Engineer: The target is putative glycine cleavage system H protein 3 from Dictyostelium discoideum: TCTLGITKYASDQLKSIVNINLPDLNSTITRKQPFGNIESTKTVADLFSDVDGKAVLLNSDVIVDPTIVSHSPEDKGWLIKME

The starting antibody Fv, numbered sequentially along each chain, is: VH: QVQLQQSGADLVRPGASVKLSCTASGFSIADKLIHWVKQRPEQGLEWIGRILALNGNTKYAPKFQDKATLTADTSSNTAYLQLSSLTSEDTAVYYCGRIYRDASWGQGTTLTVSS VL: DIVMTQSQKLMSTSVGDRVSITCKASQIVLSQVAWYQQKPGQSPKPLIYLASFRYTGVPDRFTGSGSGTDFTLTINNVQSDDLADYFCLQYRYRPFTFGAGTKLELK

This is the structural model for those sequences.
Amino acid sequence: TCTLGITKYASDQLKSIVNINLPDLNSTITRKQPFGNIESTKTVADLFSDVDGKAVLLNSDVIVDPTIVSHSPEDKGWLIKME
Amino acid sequence: QVQLQQSGADLVRPGASVKLSCTASGFSIADKLIHWVKQRPEQGLEWIGRILALNGNTKYAPKFQDKATLTADTSSNTAYLQLSSLTSEDTAVYYCGRIYRDASWGQGTTLTVSS
Amino acid sequence: DIVMTQSQKLMSTSVGDRVSITCKASQIVLSQVAWYQQKPGQSPKPLIYLASFRYTGVPDRFTGSGSGTDFTLTINNVQSDDLADYFCLQYRYRPFTFGAGTKLELK
């Protein structure tokens, strides 16, 4: 099981995060393919996994409040867990 | 099976308002963005906006800011598009859908605005 | 707003041919482009996202390519079922914008 999120550097580059779109639970995640995206004020950025797997848990906290990713990207701002 | 079922065709008079519905099955709309698109033969496809049902967060294309209102009801798993002050320019087919990796679109609702 | 230009409104082809439909963005959109197929009386059907990734169920003969501003949908070994309108969509910047479409028909 591994946890996917974005780095503090990536979070800082996105500025105002207004929404986070995550895959459906139990969906297949393929390396080099986007698993979701982050909306900022004007733009959308795709999210990629370094590994293949299945999304087994989604962070509902960041879906409800995307600013958690801005404030705590490498701790509370995790996005999905995979197997 | 993921499906988005839209309300039936509607004929309305200029000046009125209408509320179009989009009901999901096979997934919950609560934590998903539902987008709305307008299609006219001469104008093609136009993105209206999108809503996250869980918190009501909306974004609109500027040209629809004063025309469209997006709402959603998680208990009925339904998203809504309300169009106000209807004119003949609002005659179109309206689609709801998900975009990005998990795209799925409803069958469309034909709206006719006629006196 | 970003303009997505599909320079060919209509393309005539034959079954078995290879067809390329182009789409040009007025600004850089990285690879955040999708392609849709639409037949008369039907909703748009998703084909490609992120310029090159096929949605589940889309045949391998549909391929997408490009990045930045220039994007191409290629249909290899065209079949009669592929005769439809094709639209590109950029989803990098709001408002999201569609190309005007390219109609593919038989010669």

Analyst: All structures and binding changes here are computed predictions, not measurements.

Engineer: VH Arg101 hydrogen-bonds to the backbone of target Thr28. Imagine a variant differing from the start only by VH Arg101Thr. How does its affinity compare?

Analyst: Predicted affinity is lower, so the start remains the running best. Threonine's placement is uncertain, but it may be too short to keep that bond.

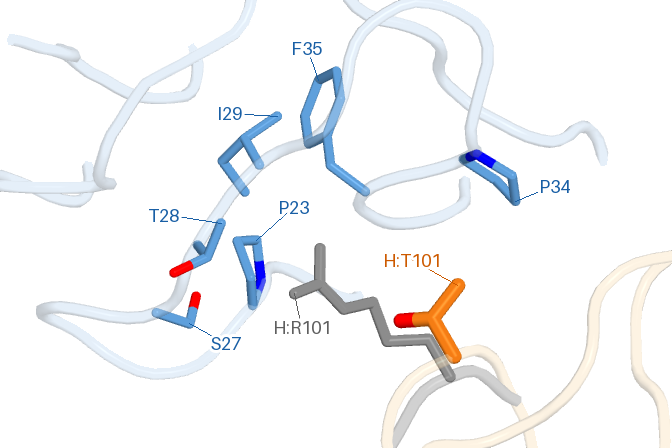
VH Arg101Thr near target Thr28, Pro34 and Phe35, with the old side chain gray, the new one orange and target residues blue. Throughout, dashed lines are the polar contacts of just the one model drawn; the discussion ignores those that don't recur across predictions.

Engineer: VH Asn55 grazes target Ile63 and Val64, and framework VL Tyr49 rests on target Pro34. What do VH Asn55Ala and VL Tyr49Trp together do to affinity?

Analyst: They leave predicted affinity about the same, and neither is kept. Alanine grazes Val64, while tryptophan covers target Gln33 and Pro34. VH Asn57 gains a bond to target Val18's backbone, but VH Tyr100 loses contact with target Asn37, so gains and losses may cancel.

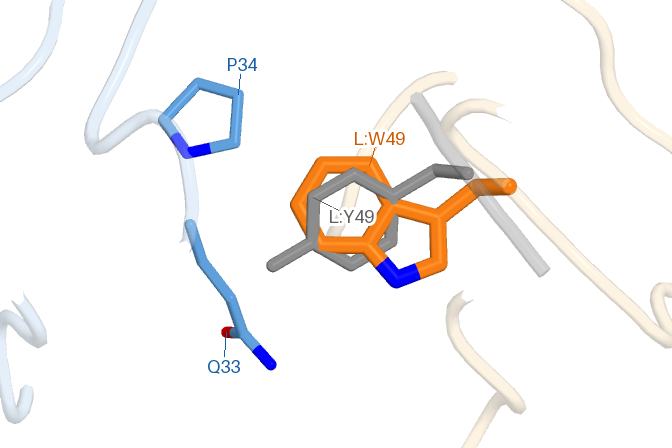
VL Tyr49Trp beside target Gln33 and Pro34.

Engineer: VL Arg94 forms a salt bridge with target Glu39 and hydrogen-bonds to the backbone of target Ser40, Thr41 and Lys42. Does the VL Arg94Phe variant hold on more tightly?

Analyst: The prediction says yes, and it becomes the running best. Phenylalanine keeps the backbone-to-backbone bond with Lys42 and lies against target Glu39, Lys42 and Val44. VH Asn57 and Lys59 gain bonds to the target backbone at Val18 and Thr41, respectively. Covering nonpolar carbon with a ring plausibly outweighs an exposed salt bridge.

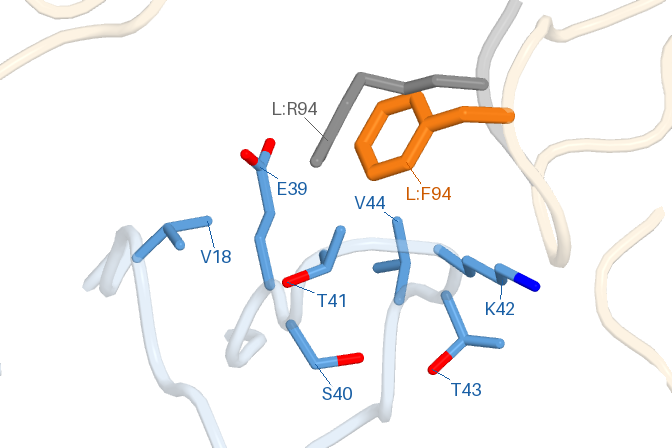
VL Arg94Phe beside target Glu39, Lys42 and Val44.

Engineer: Suppose that ring against Glu39, Lys42 and Val44 gains a hydroxyl, through VL Phe94Tyr. How does affinity compare with the running best?

Analyst: It is predicted to be lower, so phenylalanine stays. Tyrosine cannot be placed reliably; perhaps its hydroxyl lacks room or a bonding partner.

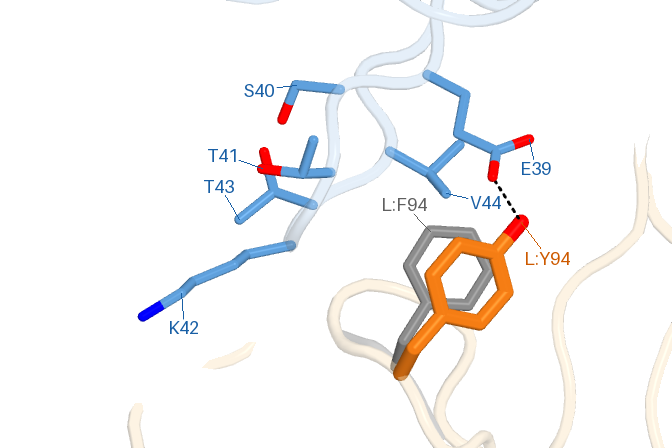
VL Phe94Tyr near the target stretch from Glu39 to Val44.

Engineer: VH Tyr100 leans on target Asn37. What does VH Tyr100Gln do to affinity?

Analyst: Computed affinity hardly moves, and tyrosine stays. Glutamine hydrogen-bonds to Asn37, apparently trading packing for a polar contact of similar worth.

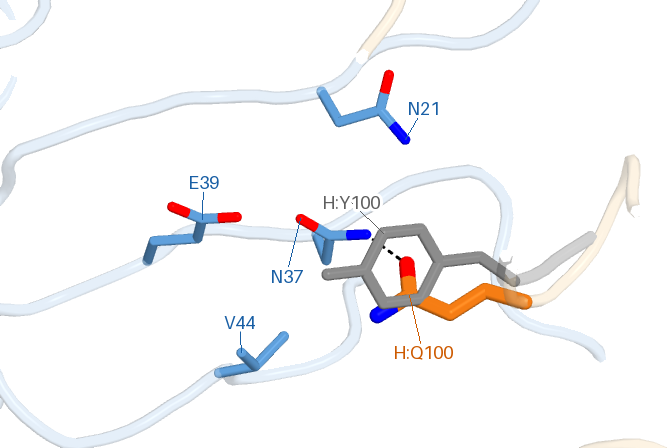
VH Tyr100Gln near target Asn21, Asn37 and Glu39.

Engineer: VL Arg92 bonds to target Val44's backbone through both its own backbone and its side chain. Does VL Arg92Gln tighten the grip?

Analyst: Seemingly not; the modelled grip loosens, and arginine stays. Glutamine's position is unresolved, so loss of the side-chain bond is only a possible cause.

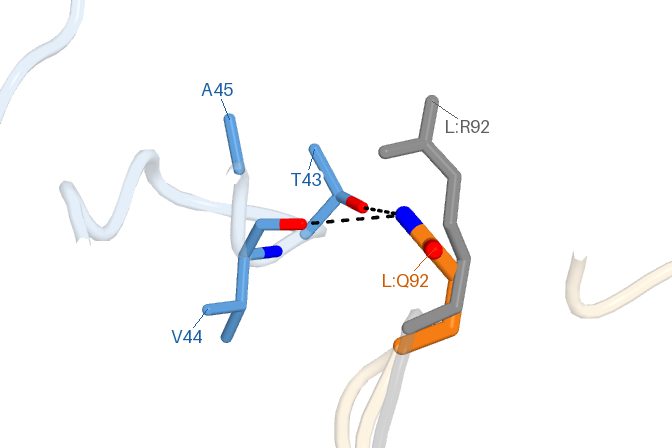
VL Arg92Gln near target Thr43, Val44 and Ala45.

Engineer: VH Arg50 makes a salt bridge with target Glu39, and VL Leu50 touches target Pro34 and Phe48. How would a variant with VH Arg50Lys and VL Leu50Phe compare?

Analyst: Its predicted affinity is higher, and both substitutions enter the running best. Lysine keeps the salt bridge and also packs against Glu39. Phenylalanine keeps leucine's contacts and reaches target Asp46. New hydrogen bonds join VH Tyr100 to Glu39 and VL Gln32 to Asp46. Closer packing may explain the gain, but this variant cannot divide the credit.

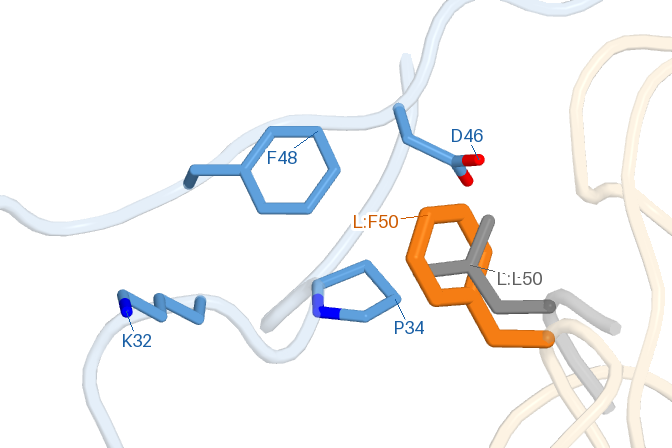
VL Leu50Phe beside target Pro34, Asp46 and Phe48.

Engineer: VL Tyr93 sits against target Thr43. What does VL Tyr93Phe do to affinity?

Analyst: It leaves predicted affinity essentially alone and is not adopted. The ring still meets Thr43, suggesting that the hydroxyl adds little.

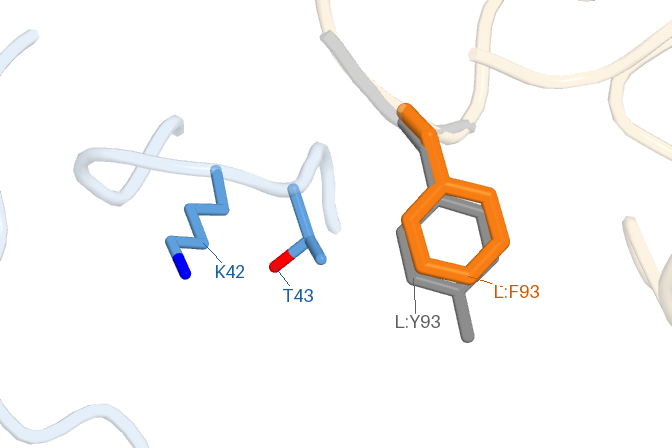
VL Tyr93Phe beside target Lys42 and Thr43.

Engineer: VL Phe94 still contacts target Glu39, Lys42 and Val44, with a backbone bond to Lys42. Does the VL Phe94Pro variant hold on more tightly?

Analyst: No, its predicted hold is far weaker, and phenylalanine stays. The new geometry is uncertain, but proline has neither an aromatic ring nor a backbone NH, so it could forfeit both the packing and the bond.

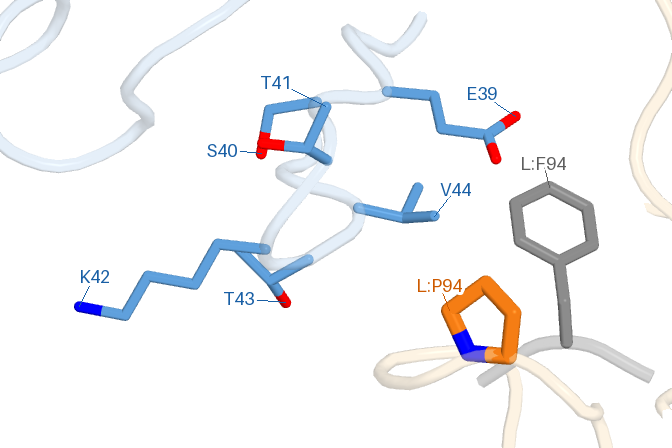
VL Phe94Pro near target Glu39, Lys42 and Val44.

Engineer: VH Lys32 forms a salt bridge with target Asp24. Imagine the running best with VH Lys32Asn. How does affinity compare?

Analyst: Lower affinity is expected, so lysine stays. The shorter, neutral asparagine scarcely reaches Asp24, and VL Tyr49 loses a hydrogen bond to target Gln33. The missing charge pair is the likely cost.

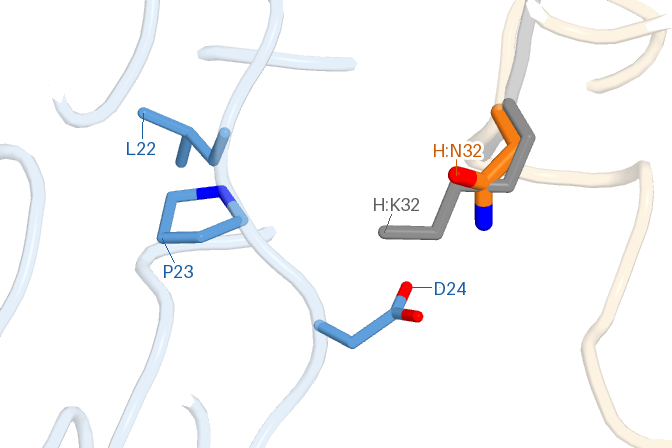
VH Lys32Asn near target Leu22, Pro23 and Asp24.

Engineer: VH Leu33 rests against target Asn21. What does VH Leu33Pro do to affinity?

Analyst: It raises predicted affinity and joins the running best. Proline still touches Asn21. VH Leu52 and Asn57 now pack against target Asn19, and VH Arg101 bonds to target Pro34's backbone, though VH Tyr100 loses its bond to target Glu39. Proline's rigidity may settle the loop in a shape that suits its neighbours.

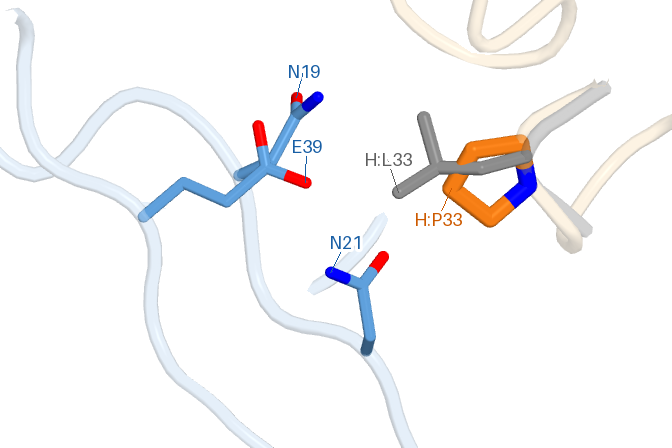
VH Leu33Pro near target Asn19, Asn21 and Glu39.

Engineer: VH Asp102 lies near target Asp24, another negative charge, and VL Tyr93 touches target Thr43. Does combining VH Asp102Gln with VL Tyr93Phe tighten the grip?

Analyst: Seemingly not; the computed grip stays similar, and neither is kept. Glutamine packs against Asp24 and phenylalanine against Thr43. VH Tyr100 regains its bond to target Glu39, while VL Arg92 loses its side-chain bond to target Val44. Any relief of repulsion appears small or offset.

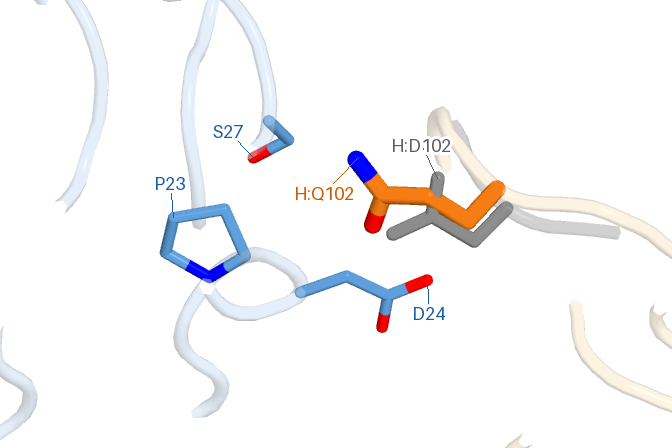
VH Asp102Gln near target Pro23, Asp24 and Ser27.

Engineer: VH Asn57 touches and hydrogen-bonds to target Asn19, and VH Asp102 remains near target Asp24. How would VH Asn57Asp with VH Asp102Gln compare?

Analyst: Predicted affinity is lower, so both are dropped. Glutamine again meets Asp24, but the new aspartate gives up Asn19 and sits near negatively charged target Glu39. VH Tyr100 bonds to Glu39, and VH Arg101 loses contact with target Phe35. Since the previous pairing tolerates Asp102Gln, Asn57Asp is the likelier cause, though it is not tested alone.

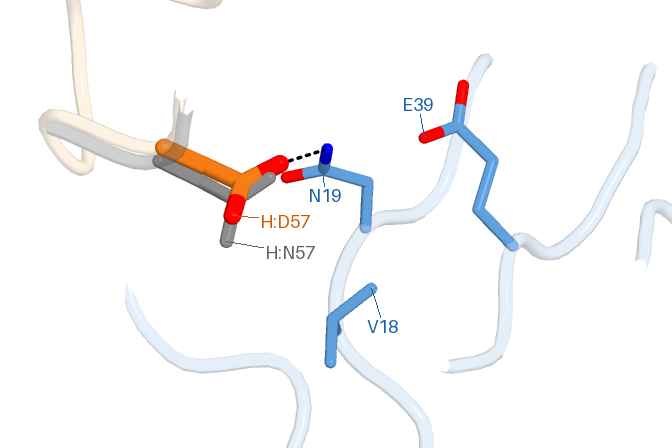
VH Asn57Asp near target Val18, Asn19 and Glu39.

Engineer: VH Arg101 now bonds to the backbone of target Thr28 and Pro34 and lies against target Phe35. What does VH Arg101Thr do to affinity in this setting?

Analyst: Modelled affinity is roughly unchanged, and arginine stays. Threonine packs against Pro34, and VH Tyr100 regains its bond to target Glu39. These contacts may compensate for a substitution that is costly in the starting design.

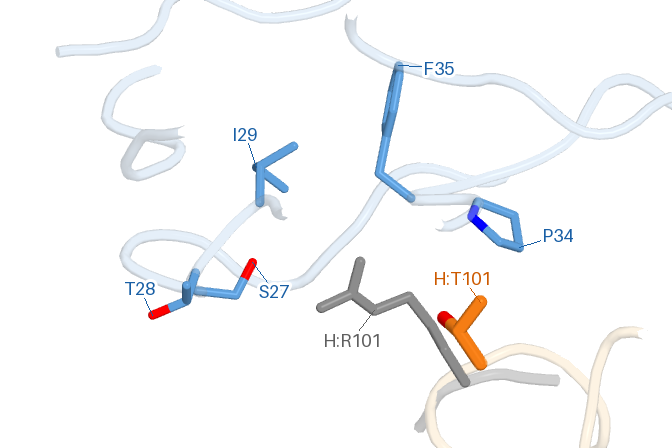
VH Arg101Thr near target Thr28, Pro34 and Phe35.

Engineer: VL Phe50 spans target Pro34, Asp46 and Phe48. Does the VL Phe50Leu variant hold on more tightly?

Analyst: No, the predicted hold loosens, and phenylalanine stays. Leucine keeps Pro34 and Phe48 but misses Asp46. This reversal isolates VL position 50 and suggests that the ring's broader reach matters.

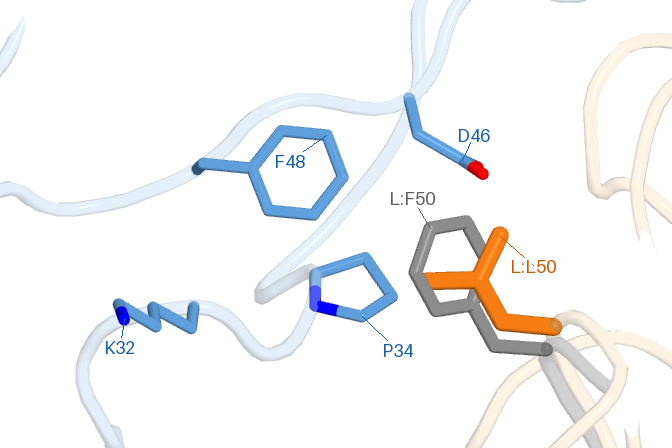
VL Phe50Leu beside target Pro34, Asp46 and Phe48.

Engineer: Which design is best overall?

Analyst: The one carrying VH Leu33Pro, VH Arg50Lys, VL Leu50Phe and VL Arg94Phe. It is predicted to bind far better than the start, with moderate confidence in the interface. Its sequence is: VH: QVQLQQSGADLVRPGASVKLSCTASGFSIADKPIHWVKQRPEQGLEWIGKILALNGNTKYAPKFQDKATLTADTSSNTAYLQLSSLTSEDTAVYYCGRIYRDASWGQGTTLTVSS VL: DIVMTQSQKLMSTSVGDRVSITCKASQIVLSQVAWYQQKPGQSPKPLIYFASFRYTGVPDRFTGSGSGTDFTLTINNVQSDDLADYFCLQYRYFPFTFGAGTKLELK

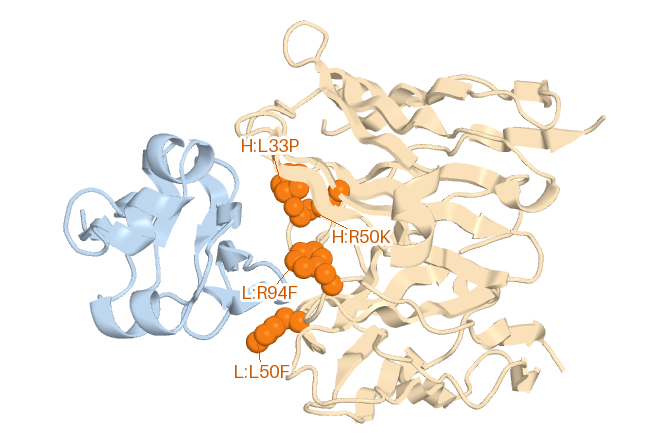
The final complex, with the target pale blue, the binder pale orange and side chains that differ from the start as orange spheres.

Engineer: What does this target want from a binder?

Analyst: The predictions favor phenylalanine at VL 94, against target Glu39, Lys42 and Val44, and at VL 50, across target Pro34, Asp46 and Phe48. They favor proline at VH 33, beside target Asn21, and arginine at VL 92, bonding to target Val44's backbone. Positive side chains suit the target's acids: VH Lys32 for Asp24 and VH Lys50 for Glu39, although lysine's advantage over arginine at VH 50 is not isolated.

VH 100, VH 102 and VL 93 appear tolerant of the substitutions tried, while VH 101 depends on its surroundings. The predictions argue against asparagine at VH 32, glutamine at VL 92, leucine at VL 50 and probably a negative charge at VH 57. At VL 94, they disfavor tyrosine and, most strongly, proline.